# Nanobody variants against UPF0250 protein E4656_11525

The target is UPF0250 protein E4656_11525 from Oceanospirillales.

Target sequence: MNEQPRPEIEFPCADYPIKVVGDAGQNFRSQVVTVLERLAVEFSDSMREAPSRNGRFVSLTIFITAEHEEQLKDINGQLRRLDCVRMVL

Starting nanobody, numbered sequentially like the target: QVQLQESGGGLVQAGGSLRLSCAASAAISDFYILGWYRQAPGKERAAAAAALSSGNTSAADSVKGRFTISRDNAKNTVYLQMNSLKPEDTAVYYCAAFRGYYDENDYWGQGTQVTVSS

Modelled complex:
Amino acid sequence: MNEQPRPEIEFPCADYPIKVVGDAGQNFRSQVVTVLERLAVEFSDSMREAPSRNGRFVSLTIFITAEHEEQLKDINGQLRRLDCVRMVL
Amino acid sequence: QVQLQESGGGLVQAGGSLRLSCAASAAISDFYILGWYRQAPGKERAAAAAALSSGNTSAADSVKGRFTISRDNAKNTVYLQMNSLKPEDTAVYYCAAFRGYYDENDYWGQGTQVTVSS
Repeated sequence: MNEQPRPEIEFPCADYPIKVVGDAGQNFRSQVVTVLERLAVEFSDSMREAPSRNGRFVSLTIFITAEHEEQLKDINGQLRRLDCVRMVL
Repeated sequence: QVQLQESGGGLVQAGGSLRLSCAASAAISDFYILGWYRQAPGKERAAAAAALSSGNTSAADSVKGRFTISRDNAKNTVYLQMNSLKPEDTAVYYCAAFRGYYDENDYWGQGTQVTVSS
């Protein structure tokens, strides 16, 4: 059984992708953006939004400059507090 | 109800420094996010720097290395040390506190003007 090596992430890491999956509607995108703004996390205007296969969920891919691993944990934790968010990758 | 009061703004030459203070009427350890947010003329309000309850901080790319947020829990005060100031840092600076679960109870100060002359 071959283990793949974990990618080494050097910080700061530009264009780090964060994927957020949540309920379609109810200002999903604007709520996610509000959390990032409160955390003083800058993100690219080139974020991508895509519906799920059945259209019930939406995913949002956001690109940030990640400064350290604990920042990623903090972002994850705050995003998961939103009622409309189902998963953060 | 939490009240936030900013101080320390003013006029400063480019390259100079200022320290903004934000006094809170409640223990600042009770908030998940404490931060400084600024609104330049003709622009939307944007985050400058934030401190999380974890102790970690973050700052906008435009101010990284120049602005440092810190706290003094004994004084219930949050600070923004602003170094190497540029004219584009001219804005009204607001202190804000967020409890995470109480979005409708977000607390904002009245703002303090920072003007950086060239």

All structures and binding effects described here are inferred by computation, not measured.

## Alanine 50 to leucine

Binder Ala50, in CDR2, has no assignable contacts because the starting design cannot be placed reliably on the target. With leucine, predicted affinity decreases. The pose remains uncertain, leaving the cause open.

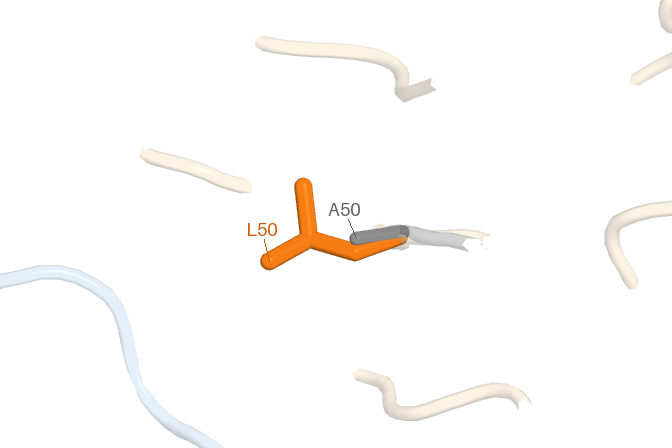
Alanine 50 to leucine, old binder overlaid on the new pose, with the old side chain gray, the new orange and no target residue (blue elsewhere) near enough to draw. These views use one predicted model apiece and draw its polar contacts as dashes; a bond that most other predictions lack is treated as absent in the text.

## Tyrosine 32 to aspartate

This change replaces a CDR1 aromatic ring, whose partners are unknown, with a short acid. The variant is a poorer predicted binder. It too lacks a dependable pose, so no contact explains the loss.

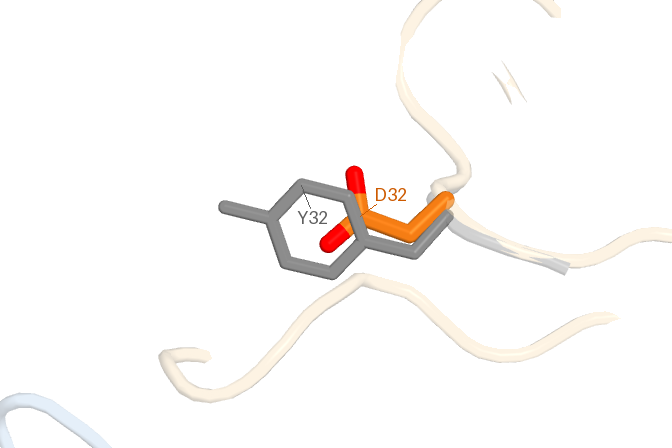
Tyrosine 32 to aspartate, old binder overlaid on the new pose, with no target residue in range.

## Asparagine 56 to histidine

Binder Asn56, in CDR2, likewise has no established partner. Histidine leaves predicted affinity about the same. The binding position stays unresolved, and asparagine is retained.

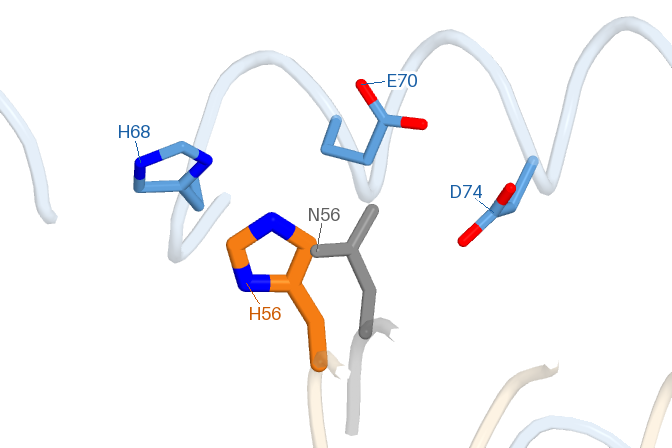
Asparagine 56 to histidine, with target His68, Glu70 and Asp74.

## Tyrosine 32 to threonine

Binder Tyr32, still without defined contacts, becomes a small polar residue. The variant is level with the start by the score. Threonine grazes target Gln78 and Arg81, apparently too lightly to matter, and is not kept.

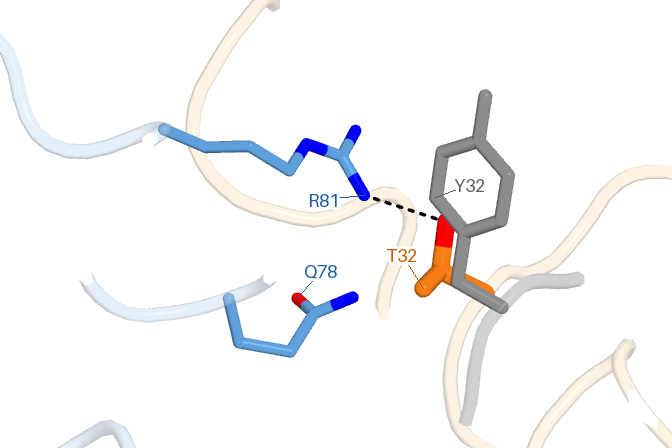
Tyrosine 32 to threonine, with target Gln78 and Arg81.

## Tyrosine 101 to aspartate

Binder Tyr101 lies in CDR3, with no contacts yet established. Exchanging its ring for a carboxylate is expected to hurt. Without a trustworthy pose, the loss of bulk cannot be separated from the added charge.

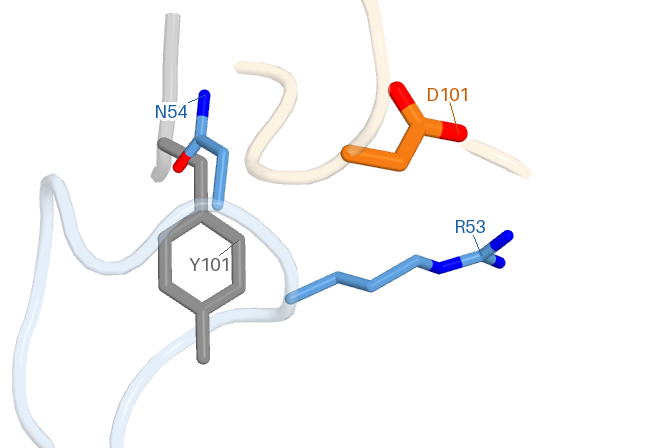
Tyrosine 101 to aspartate, old binder overlaid on the new pose, with target Arg53 and Asn54.

## Alanine 59 to methionine

Binder Ala59, in CDR2 and without a known partner, gives way to a long, flexible side chain. Predicted affinity is essentially unchanged. The pose is still uncertain, and alanine stays.

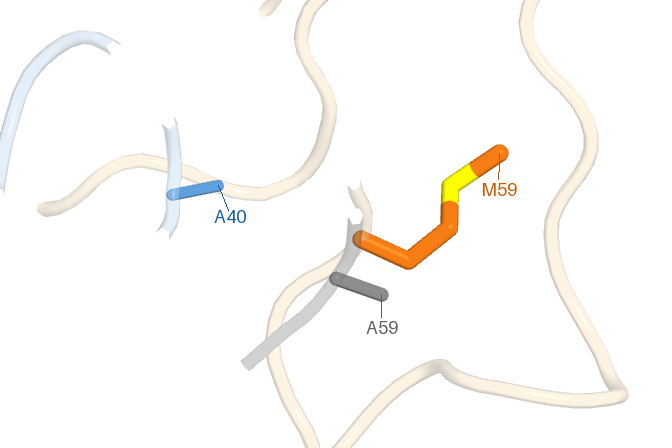
Alanine 59 to methionine, with target Ala40.

## Tyrosine 32 to isoleucine

Here binder Tyr32, its contacts undefined, becomes branched and aliphatic. The variant is inferior by the score. No reliable pose shows why isoleucine fares worse than the similarly branched threonine.

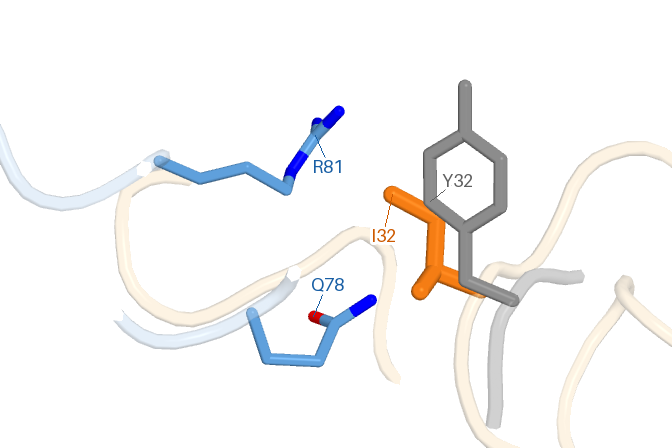
Tyrosine 32 to isoleucine, with target Gln78 and Arg81.

## Isoleucine 33 to leucine

This change moves a branch point in binder Ile33, a CDR1 residue with no assigned contacts. Predicted affinity decreases. Side-chain shape may matter here, although the model is too uncertain to show how.

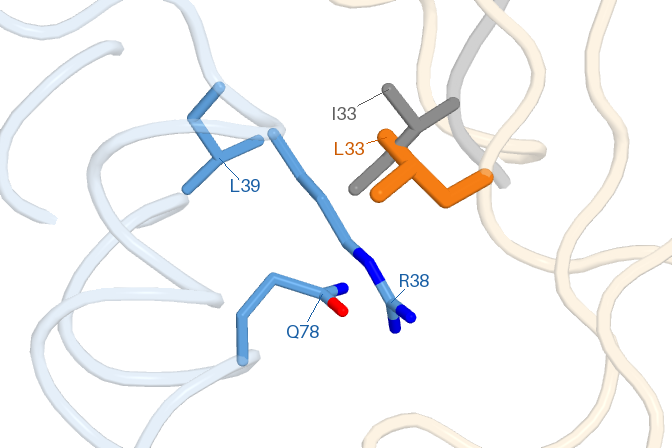
Isoleucine 33 to leucine, with target Arg38, Leu39 and Gln78.

## Serine 58 to asparagine

Binder Ser58, in CDR2 and without defined partners, trades its hydroxyl for an amide. The variant is a better predicted binder and becomes the running best. Asn58 hydrogen-bonds to the backbone of target Leu39 and packs against Ala40. Its longer reach probably helps anchor CDR2 where this target helix gives way to a loop.

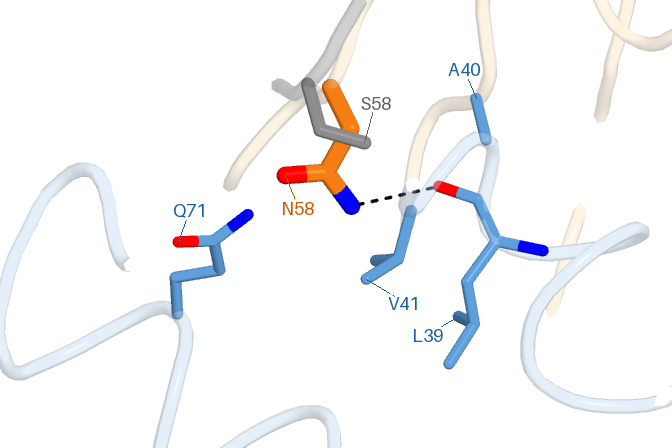
Serine 58 to asparagine, with target Leu39, Ala40, Val41 and Gln71.

## Serine 53 to aspartate

In the running best, binder Ser53 of CDR2 makes no consistent contact with the target. With aspartate, predicted affinity decreases sharply. The complex can no longer be modelled with confidence, suggesting that the loop in this form accommodates the acid poorly.

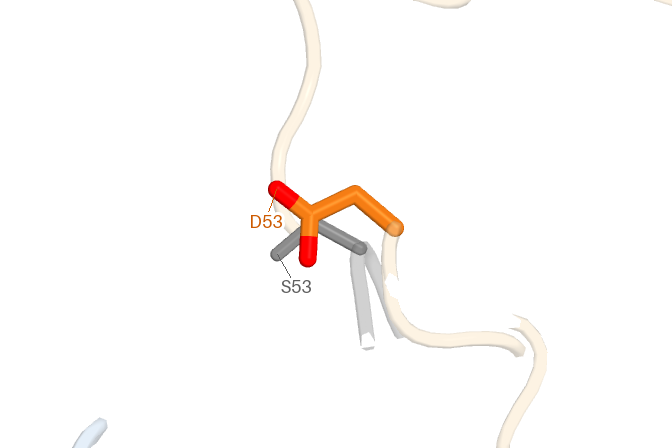
Serine 53 to aspartate, variant overlaid on the earlier pose, with no target residue in range.

## Leucine 52 to serine

Binder Leu52, in CDR2, rests against target Leu39 and Asp74. Serine is expected to help greatly, and joins Asn58 in the running best. Ser52 hydrogen-bonds to Asp74, giving that carboxylate a polar partner in place of a hydrocarbon. Binder Asn58 also gains packing against target Val41 and a hydrogen bond to Gln71, while binder Ile33 loses contact with target Gln78. The smaller residue plausibly lets the loop settle into a better fit.

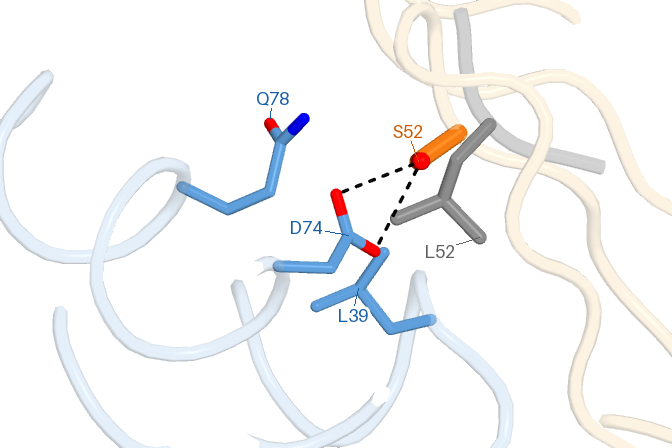
Leucine 52 to serine, with target Leu39, Asp74 and Gln78.

## Tyrosine 101 to glutamate

Binder Tyr101 now lies against target Arg81. The glutamate variant is a much poorer predicted binder. Glu101 packs against Arg81 and Leu82 and hydrogen-bonds to the Leu82 backbone, but its charge sits close to target Asp83. Repulsion and loss of the ring probably outweigh these contacts, consistent with the earlier result for aspartate.

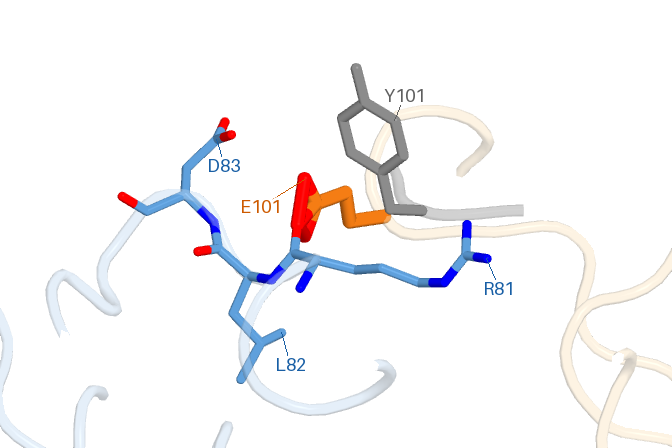
Tyrosine 101 to glutamate, with target Arg81, Leu82 and Asp83.

## Alanine 59 to leucine

Binder Ala59 only brushes target Ala40. Leucine is inferior by the score. Its contact with Ala40 is equally marginal and does not explain the decline; since methionine was neutral in the starting design, size alone is an unlikely cause.

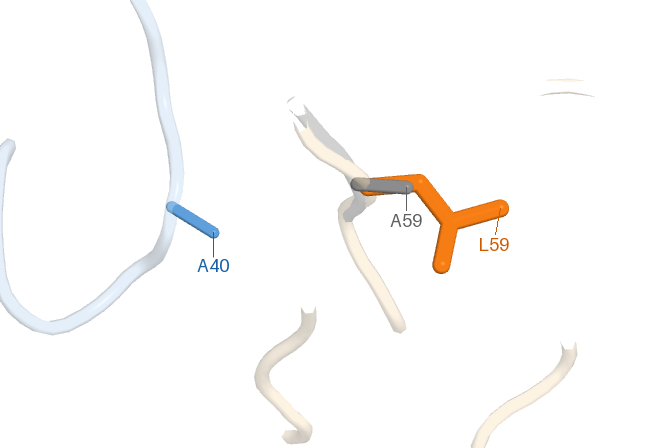
Alanine 59 to leucine, with target Ala40.

## Alanine 50 to phenylalanine

Binder Ala50 packs against target Leu39 in the running best. Introducing phenylalanine is expected to hurt severely. The variant has no dependable pose, perhaps because the ring cannot fit where a methyl group meets the target.

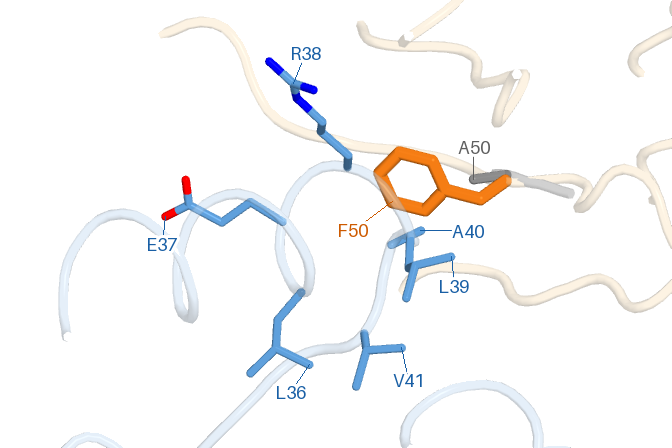
Alanine 50 to phenylalanine, variant overlaid on the earlier pose, with target Leu36 through Val41.

## Alanine 50 to valine

A smaller enlargement adds two methyl groups to binder Ala50, beside target Leu39. Predicted affinity decreases steeply. Val50 touches Leu39 and Ala40, but binder Asn58 loses target Val41 and Gln71, gaining instead a hydrogen bond to the Ala40 backbone. Extra bulk seems to disturb the seating of CDR2, which would also fit the leucine and phenylalanine results.

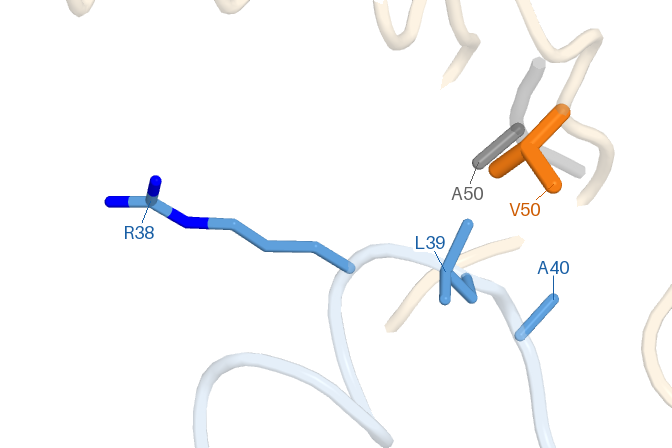
Alanine 50 to valine, with target Arg38, Leu39 and Ala40.

## Serine 53 to aspartate, alongside Ser52

With serine at position 52, binder Ser53 lightly touches target Gln78. The aspartate variant is superior by the score and becomes the running best. Asp53 hydrogen-bonds to Gln78 and forms a salt bridge with target Arg81. The same change was strongly unfavorable beside Leu52, and the two backgrounds differ only there, so Ser52 probably allows the acid to reach these partners.

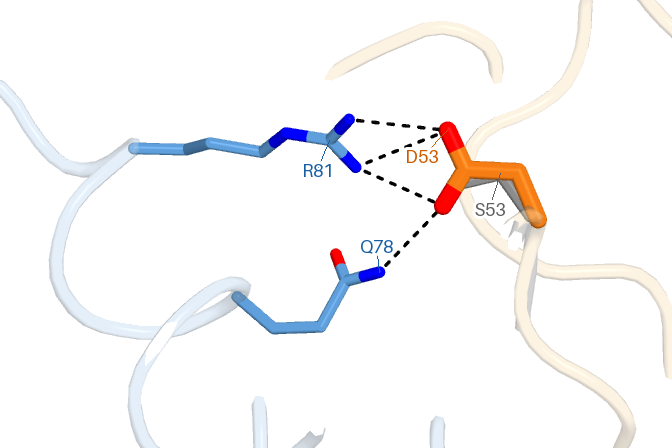
Serine 53 to aspartate, with target Gln78 and Arg81.

## The resulting design

The best design overall carries serine 58 to asparagine, leucine 52 to serine and serine 53 to aspartate. It is a far better predicted binder than the start, and its interface is modelled with confidence.

Final sequence: QVQLQESGGGLVQAGGSLRLSCAASAAISDFYILGWYRQAPGKERAAAAAASDSGNTNAADSVKGRFTISRDNAKNTVYLQMNSLKPEDTAVYYCAAFRGYYDENDYWGQGTQVTVSS

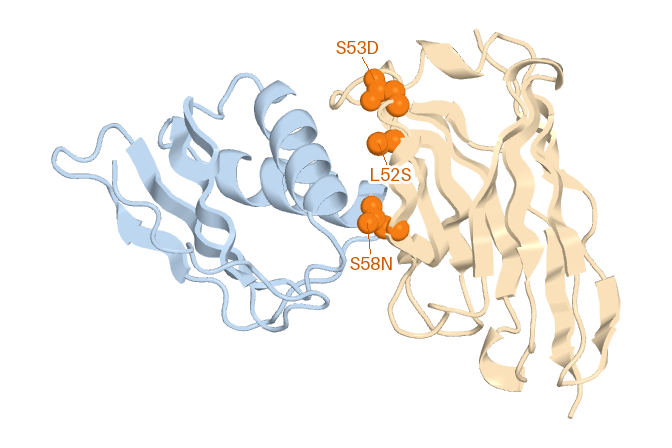
The final complex, with the target pale blue, the binder pale orange and the changed side chains as orange spheres.

## What the target asks of a binder

The predictions favor a compact, polar CDR2. Binder Ser52 and Ser54 offer hydroxyls to target Asp74, against which binder Asn56 packs. The amide of binder Asn58 links the target's Leu39 backbone with Gln71. An acid at binder position 53 suits target Gln78 and Arg81, but is favored only once position 52 is serine.

Around target Leu39, the models favor close nonpolar packing from binder Ala50 and Ile33. Neighboring target Arg38 meets binder Tyr37, Phe98 and Gly100, and forms a salt bridge with Asp106. The ring of binder Tyr101 covers target Val35, Gln78, Arg81 and Leu82, while binder Tyr32 packs against Arg81 and Tyr102 hydrogen-bonds to target Asp83. In the framework, binder Lys64 pairs with target Glu67. Many of these contacts are untested by any change, so their individual worth is unknown.

The predictions disfavor enlarging binder position 50, placing an acid at 101, using leucine at 33, 52 or 59, and replacing Tyr32 with aspartate or isoleucine. They favor small hydrogen-bonding side chains that appear to let CDR2 seat closely, with negative charge directed toward target Arg81 and kept away from Asp83.